# Side-chain changes in a nanobody against a bacterial mRNA interferase

Target, bacterial mRNA interferase: MTEPRKTPKCGEVWWVDLEPVKGREQGGRRPCLIVSVDEFNRLPHGLVWTVPITSNIRFKHAFAVTARPPDGGLKVESLILAHQLRTLSTERLAKRAGVIPNAVFDEVKKRLALALGF

Starting nanobody, numbered sequentially along the chain: EVQLAESGGGLVEPGGSLRLSCAASGRTFRSYRMGWGRQAPGKQRELVATITSSGKAHYVDSVKGRFTISRDNAKNTVYLQMNSLKPEDTAVYYCNADDESEPWSDNDSWGQGTQVTVSS

Backbone model:
């Protein structure tokens, strides 16, 4: 029996299994925001472009966008770190948390455009 | 280890009100972050309101000003007062509980749900 294919959508928040972290099971799963468009996400390559989300609000800076609960299924005030763009395999996506509001996502897009020179 | 039972759903006309209740079992209710999510037909479940163990409430913009989450720690109960209901509020509403000891947890608990239908 095959598992249903995960089909992440642009603007969704997902819990992801990252590289193993030393000594802590919970430290290996973190939320991320899907920033690649739906057309890219549907391609058979099994890849998405993501930015990480952190609960450590001390990381506030020009490329961080504040997300407030319960947006995106987040439970605490969080920062979306637009400068840490990363390609992930969809196999690393564990569980959908929710979708971020368009206004918050637009702020993320502005930071990405700035960082990439668009 | 927490068990959640929702009640108070029903059929209501647009502009009407409903109050949902969620009874939680377990000695740790006081330390839990509680919430309500909803799943509209054909859509995925989304959180709409949360309340911390200390009583701080948060809402998505679409319900802010119309919905009020509250908790009664003596009764181990969380409530959602829903006013000015709209057809787009039609959904199964689920109670949510999460241990506040970790800021990140994908291991929260959900209730069985209660149907809210807003229709003329």
């Amino acid at each position: 029996m095959t598992e249903p294919r995960k089909t992440p959508k642009c603007g969704e928040v997902w819990w992801v299994d990252l590289e193993p972290v030393k000594g802590r099971e919970q430290g290996g799963r973190r939320p991320c925001l899907i920033v690649s468009v739906d057309e890219f996400n549907r391609l058979p390559h099994g890849l998405v472009w993501t930015v990480p989300i952190t609960s450590n609000i001390r990381f506030k800076h020009a490329f961080a966008v504040t997300a407030r609960p319960p947006d995106g299924g987040l439970k605490v005030e969080s920062l979306i770190l637009a400068h840490q763009l990363r390609t992930l395999s969809t196999e690393r996506l564990a569980k959908r948390a929710g979708v971020i509001p368009n206004a918050v996502f637009d702020e993320v897009k502005k930071r990405l455009a700035l960082a990439l020179g668009f | 280890e927490v068990q959640l039972a929702e009640s108070g759903g029903g059929l209501v006309e647009p502009g009407g009100s409903l109050r949902l209740s969620c009874a939680a079992s377990g000695r740790t209710f006081r330390s839990y972050r509680m919430g309500w999510g909803r799943q509209a037909p054909g859509k995925q479940r989304e959180l709409v309101a949360t309340i911390t163990s200390s009583g701080k409430a948060h809402y998505v913009d679409s319900v802010k000003g119309r919905f009020t989450i509250s908790r009664d720690n003596a009764k181990n109960t969380v409530y959602l007062q829903m006013n000015s209901l709209k057809p787009e509020d039609t959904a199964v509403y689920y109670c949510n509980a999460d241990d506040e000891s970790e800021p990140w947890s994908d291991n929260d608990s959900w209730g069985q749900g209660t149907q809210v239908t807003v229709s003329s």

Every structure and binding outcome described here comes from computation rather than from experiment.

## CDR3 and its neighbours around target Trp15 and Lys75

Compared with the starting design, which serves as the baseline, the binder carrying Tyr59Val and Ser105Ala shows a large loss of predicted affinity. In the baseline, Tyr59 of CDR2 grazes target Pro69 and Pro70, and Ser105 of CDR3 grazes target Trp15. The mutant cannot be placed reliably on the target. Such light contacts do not explain so large a loss, and neither change is kept.

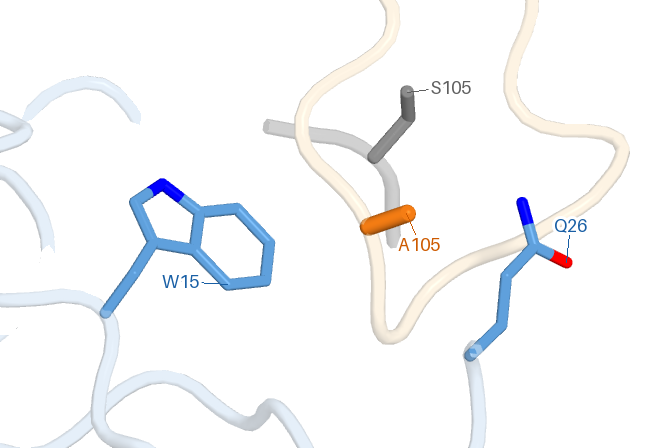
Ser105Ala laid onto the baseline pose near target Trp15 and Gln26, with the old side chain gray, the new one orange and target residues blue. Only one of the repeated predictions is pictured each time, with dashes for its possible hydrogen bonds; the description keeps to bonds found in a majority of the models.

Relative to the baseline, Arg33Ile with Ser105Trp greatly weakens the modelled association. Binder Arg33, in CDR1, originally lies against target Lys75, and the mutant has no dependable bound position. The shorter isoleucine may fail to reach that lysine, or tryptophan may be too bulky where serine only brushes target Trp15. The two effects cannot be separated, and both changes are dropped.

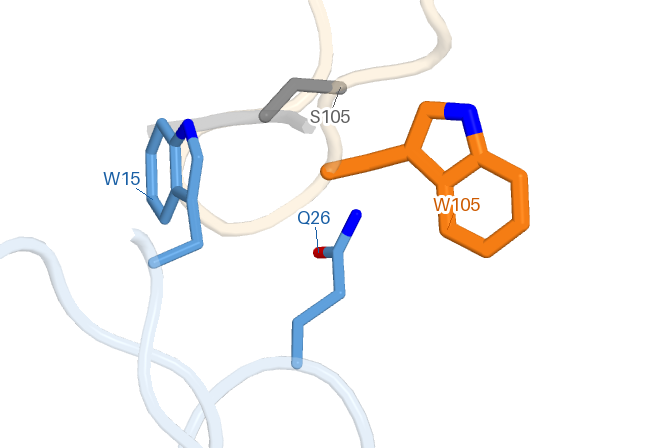
Ser105Trp laid onto the baseline pose, with target Trp15 and Gln26.

When Asn96Ser and Asp106Asn are introduced into CDR3, predicted binding declines sharply. Binder Asp106 originally rests against target Trp15 and Arg29, forms a salt bridge with that arginine and has a backbone hydrogen bond to target Lys95. Binder Asn96 only skims target Lys75. Asparagine keeps roughly the shape of aspartate without its charge, but with paired changes and no reliable placement, the loss cannot be assigned to that charge. The baseline stands.

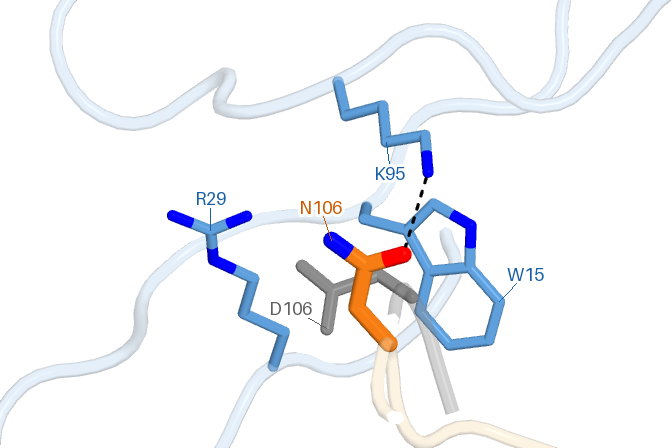
Asp106Asn, with target Trp15, Arg29 and Lys95.

The mutant combining Asn96Glu and Glu102Leu is judged far worse than the baseline in computed binding, and is set aside. Both positions are in CDR3, where Asn96 makes marginal contact with target Lys75 and Glu102 has no lasting partner. A glutamate near a lysine might seem favorable, yet no credible complex emerges. The original contacts offer no explanation.

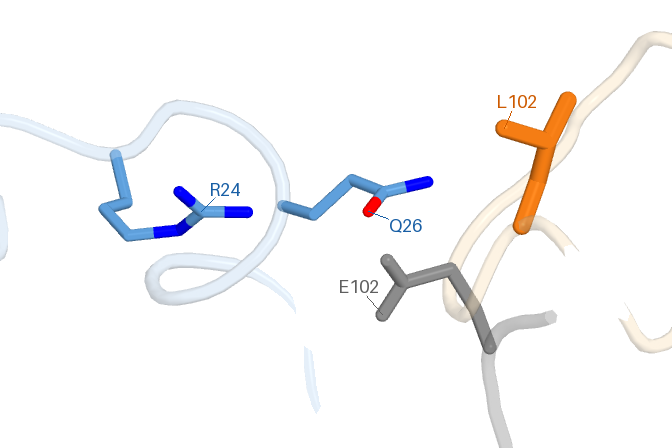
Glu102Leu laid onto the baseline pose, with target Arg24 and Gln26.

## The target loop from Pro69 to Lys75

Once His58Leu and Asn96Tyr are made, the binder is expected to grip the target far more loosely than the baseline does. His58 of CDR2 originally sits against target Pro69, a contact that suits a flat ring. Leucine removes that ring, while tyrosine adds bulk near target Lys75. Either could disturb the fit, but the mutant's placement is too uncertain to tell, and neither is retained.

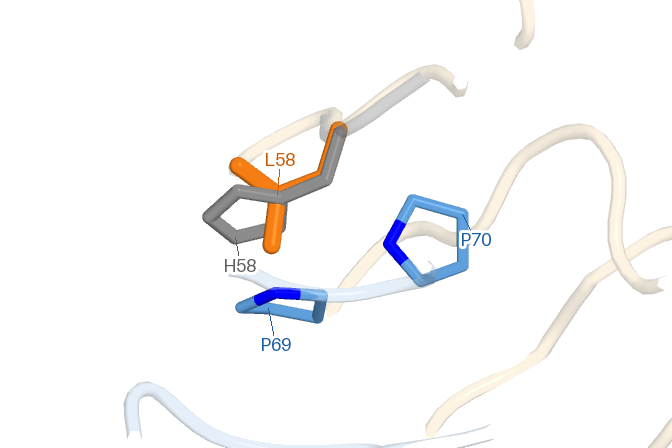
His58Leu laid onto the baseline pose, with target Pro69 and Pro70.

In comparison to the baseline, the binder carrying Tyr59Asn and Asp98Asn shows a steep fall in predicted affinity. Asp98 of CDR3 originally forms a salt bridge with target Lys75, which a neutral amide cannot reproduce. That is a plausible cause, but the mutant also gives up binder Tyr59 at the edge of target Pro69 and Pro70, and it yields no trustworthy bound structure. Both changes are discarded.

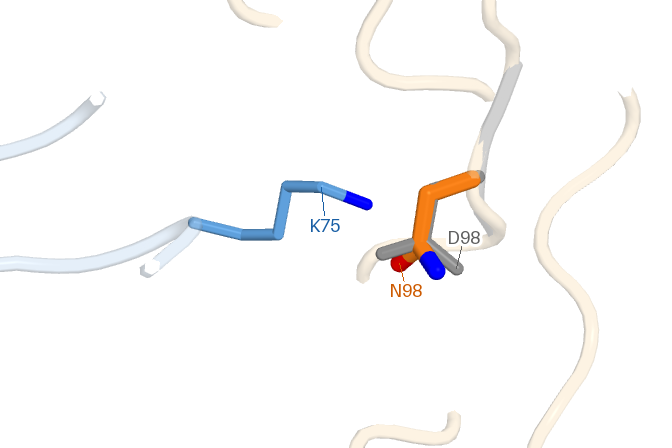
Asp98Asn laid onto the baseline pose, with target Lys75.

## Charged and polar positions in CDR3

Relative to the baseline, Asn107Asp leaves the modelled association essentially unaltered. Neither the old asparagine nor the new aspartate holds a persistent contact with the target, which is consistent with the added charge being tolerated. The mutant does not replace the baseline.

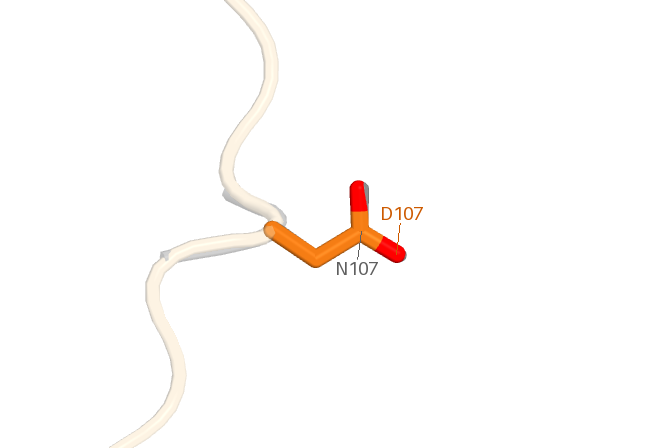
Asn107Asp, with no target residue close enough to be drawn.

When Thr50Val and Asp106Trp are introduced, predicted binding falls a long way. Thr50 of CDR2 lightly touches target Pro69 and Pro70, and valine swaps its hydroxyl for a methyl group. Tryptophan puts a large ring system where binder Asp106 fits against target Trp15 and Arg29. Crowding is possible there, but no reliable complex is available to show it, and either change could be responsible. Neither is kept.

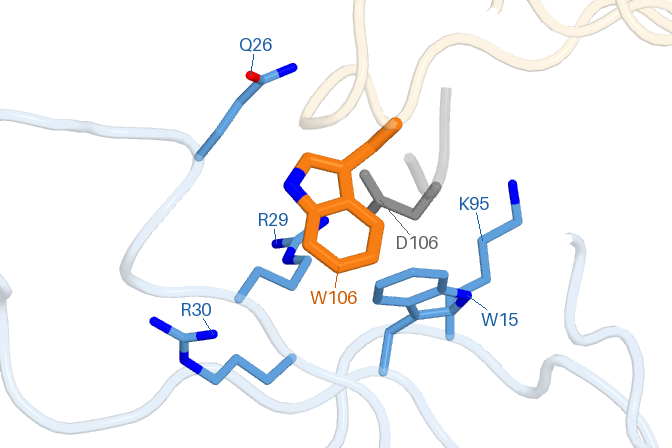
Asp106Trp laid onto the baseline pose, with target Trp15, Gln26, Arg29, Arg30 and Lys95.

The mutant with Asp106Leu and Asp108Ser is judged much worse than the baseline in computed binding. Binder Asp106 originally pairs with target Arg29, and binder Asp108 with target Lys75 and Lys95. The mutant lacks both carboxylates and finds no well-defined position on the target. Removing this much negative charge opposite a basic surface may be costly, although the share of each change is unknown. The starting design remains the baseline.

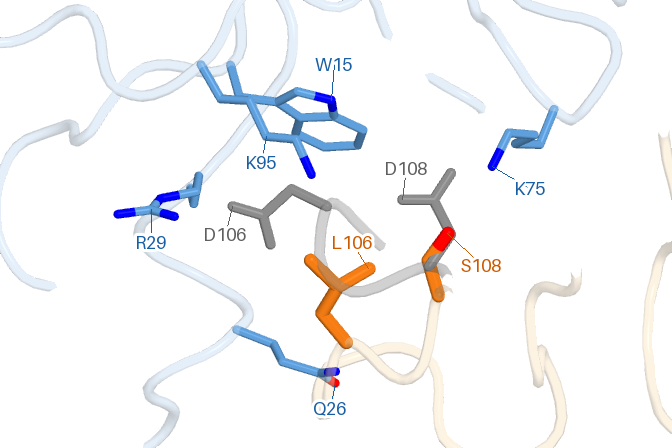
Asp106Leu and Asp108Ser laid onto the baseline pose, with target Trp15, Gln26, Arg29, Lys75 and Lys95.

Once Glu102Lys and Asn107Asp are made, the binder is expected to grip the target more tightly than the baseline does. Neither position has a stable target contact before or after, so the contacts do not explain the gain. Because Asn107Asp alone makes little difference, the result points to Glu102Lys, acting either by itself or together with the new aspartate. Both changes enter the baseline.

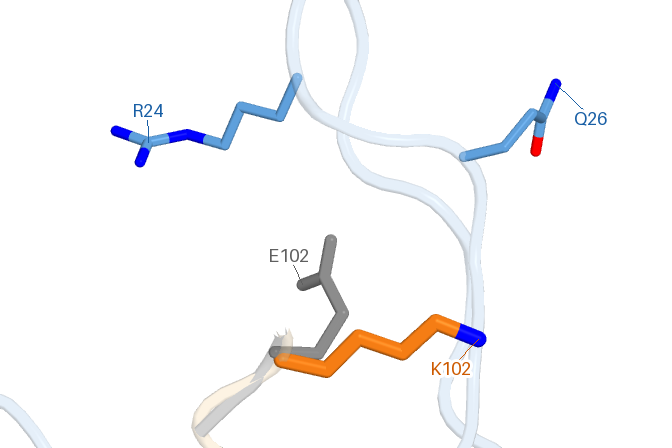
Glu102Lys, with target Arg24 and Gln26.

## Packing surfaces of the CDR loops

Compared with this baseline, the binder carrying Trp104Tyr shows a gain in predicted affinity. Trp104 of CDR3 lies against target Trp15, Pro31, Ile53, Thr54 and Ser55, and hydrogen bonds to that serine. Tyrosine keeps most of this packing, trading target Ile53 for Val76. It also hydrogen bonds to target Ser78 and to the backbone of target Thr54 and Ser55. The smaller ring may settle more comfortably into this partly nonpolar patch, and the new hydrogen bonds need not be the cause of the gain. Tyr104 is carried forward.

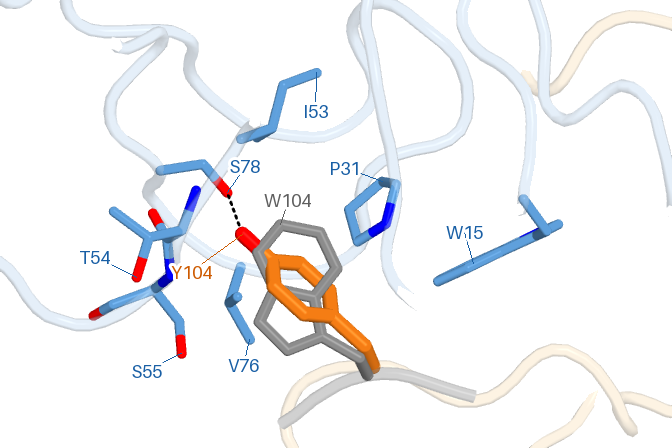
Trp104Tyr, with target Trp15, Pro31, Ile53, Thr54, Ser55, Val76 and Ser78.

Relative to the updated baseline, His58Asn does not appreciably alter the modelled association. Asparagine rests against target Pro69 as histidine does, suggesting that this CDR2 contact does not require a ring. The baseline keeps His58.

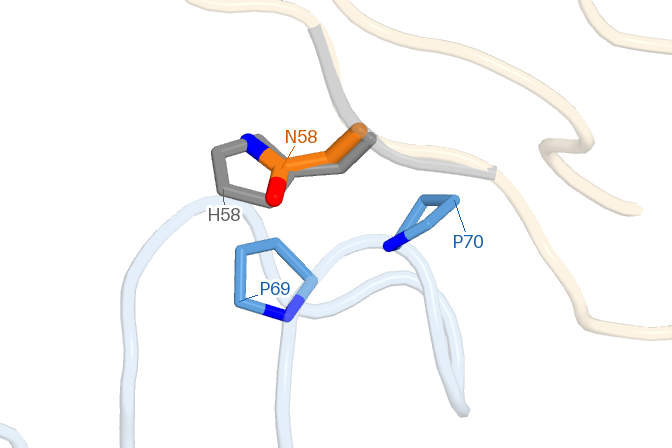
His58Asn, with target Pro69 and Pro70.

When Pro103Ala and Asp106Pro are introduced into CDR3, predicted binding improves. Binder Ala103 keeps the contact with target Val76 but gives up the one with target Ser55. Binder Pro106 loses the salt bridge to target Arg29, yet still lies against target Trp15 and Arg29 and retains the backbone hydrogen bond to target Lys95. Elsewhere, binder Asp98 now presses against target Lys75.

A negative charge at binder position 106 is therefore dispensable in this setting. Proline restricts the backbone, so moving it along the loop may favor a shape that suits the target, though neither change is tested alone. Both join the baseline.

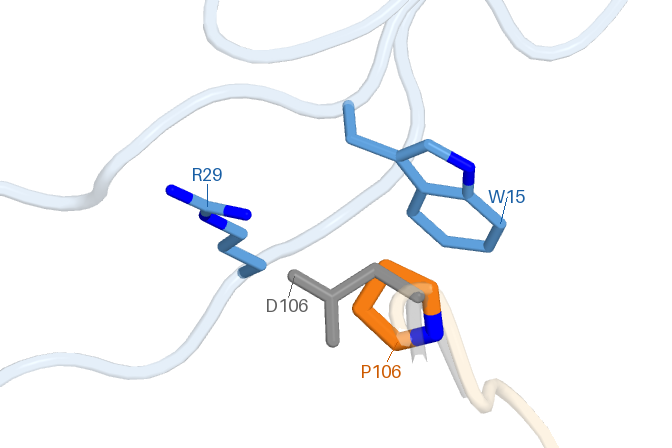
Asp106Pro, with target Trp15 and Arg29.

The mutant combining Arg33Asn and Thr50Val is judged far worse than the baseline in computed binding. Asn33 in CDR1 loses the arginine's contact with target Lys75, while Val50 in CDR2 grazes target Pro69 and Pro70 much as threonine does. CDR3 also suffers: Asp98 no longer presses against target Lys75, Ala103 leaves target Val76, and Tyr104 loses its hydrogen bond to the backbone of target Ser55. The long arginine may help seat the loop, but an effect of Thr50Val cannot be excluded. Neither change is kept.

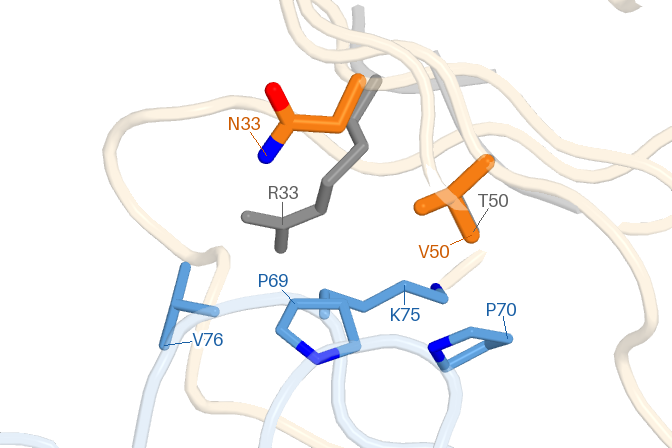
Thr50Val and Arg33Asn, with target Pro69, Pro70, Lys75 and Val76.

Once Tyr104Phe is made, the binder is expected to hold the target about as tightly as the baseline does. Phenylalanine still meets target Trp15, Pro31, Thr54 and Ser55, and touches target Ile53 in place of Val76. It makes none of tyrosine's hydrogen bonds, which suggests that the fit of the ring matters more than the hydroxyl. Tyr104 stays in the baseline.

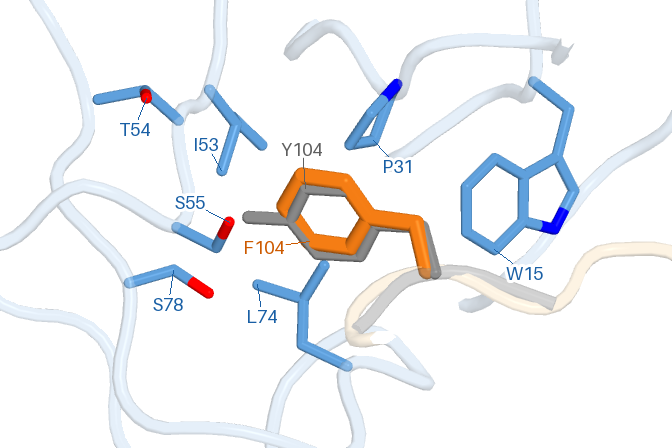
Tyr104Phe, with target Trp15, Pro31, Ile53, Thr54, Ser55, Leu74 and Ser78.

In comparison to the baseline, the binder carrying Tyr104Met and Asp107Trp shows a large loss of predicted affinity. Methionine still reaches target Trp15, Pro31, Thr54 and Ser55, but lacks tyrosine's hydrogen bonds and its contact with target Val76. Binder Asp107, which in the current baseline forms a salt bridge with target Arg29, gives way to a tryptophan that leans on target Lys75 and makes a backbone hydrogen bond to target Lys95. The loss may reflect a flexible chain replacing a rigid ring, the missing salt bridge, or new bulk beside the lysine. Both changes are dropped.

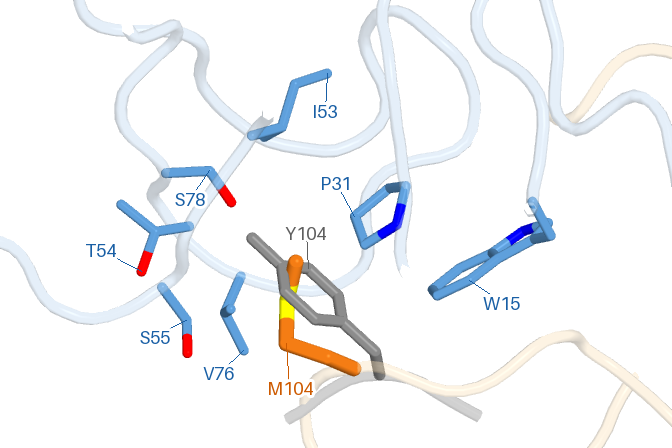
Tyr104Met, with target Trp15, Pro31, Ile53, Thr54, Ser55, Val76 and Ser78.

## The interface as a whole

The best design carries Glu102Lys, Pro103Ala, Trp104Tyr, Asp106Pro and Asn107Asp. It is predicted to bind far better than the starting nanobody, and its interface is modelled with confidence.

Its sequence is: EVQLAESGGGLVEPGGSLRLSCAASGRTFRSYRMGWGRQAPGKQRELVATITSSGKAHYVDSVKGRFTISRDNAKNTVYLQMNSLKPEDTAVYYCNADDESKAYSPDDSWGQGTQVTVSS

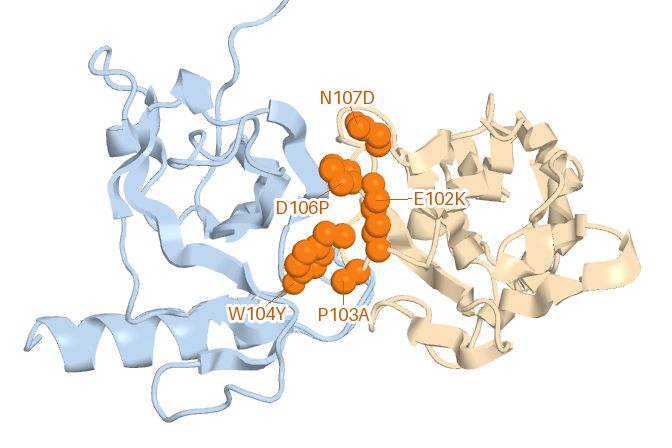
The whole final complex, with the target pale blue, the binder pale orange and the side chains that differ from the start as orange spheres.

The predictions favor a single aromatic ring, tyrosine or phenylalanine, at binder position 104, set against target Trp15, Pro31, Thr54 and Ser55. Around it they favor binder Ala103 together with Pro106, and Lys102 alongside Asp107, although the lysine has no lasting target contact.

The favored design also meets the target's basic residues with acidic ones: binder Asp98 pairs with target Lys75, Asp108 with target Lys75 and Lys95, and Asp107 with target Arg29. Binder Arg33 and Asn96 further surround target Lys75, through packing and a hydrogen bond respectively. At binder position 58, either histidine or asparagine serves against target Pro69. The framework takes part too, though no mutant tests it: Gln44 and Glu46 meet target Arg96, while the nonpolar Leu47 and Val60 cover target Pro70.

The predictions argue against shortening binder Arg33, neutralizing Asp98 or Asp108, replacing Thr50, Tyr59, Asn96 or Ser105, and combining methionine at 104 with tryptophan at 107. Each of these cautions rests on paired changes, so none singles out one residue. Overall, they favor preserving the binder residues around target Lys75 while adjusting the ring size and backbone shape of CDR3.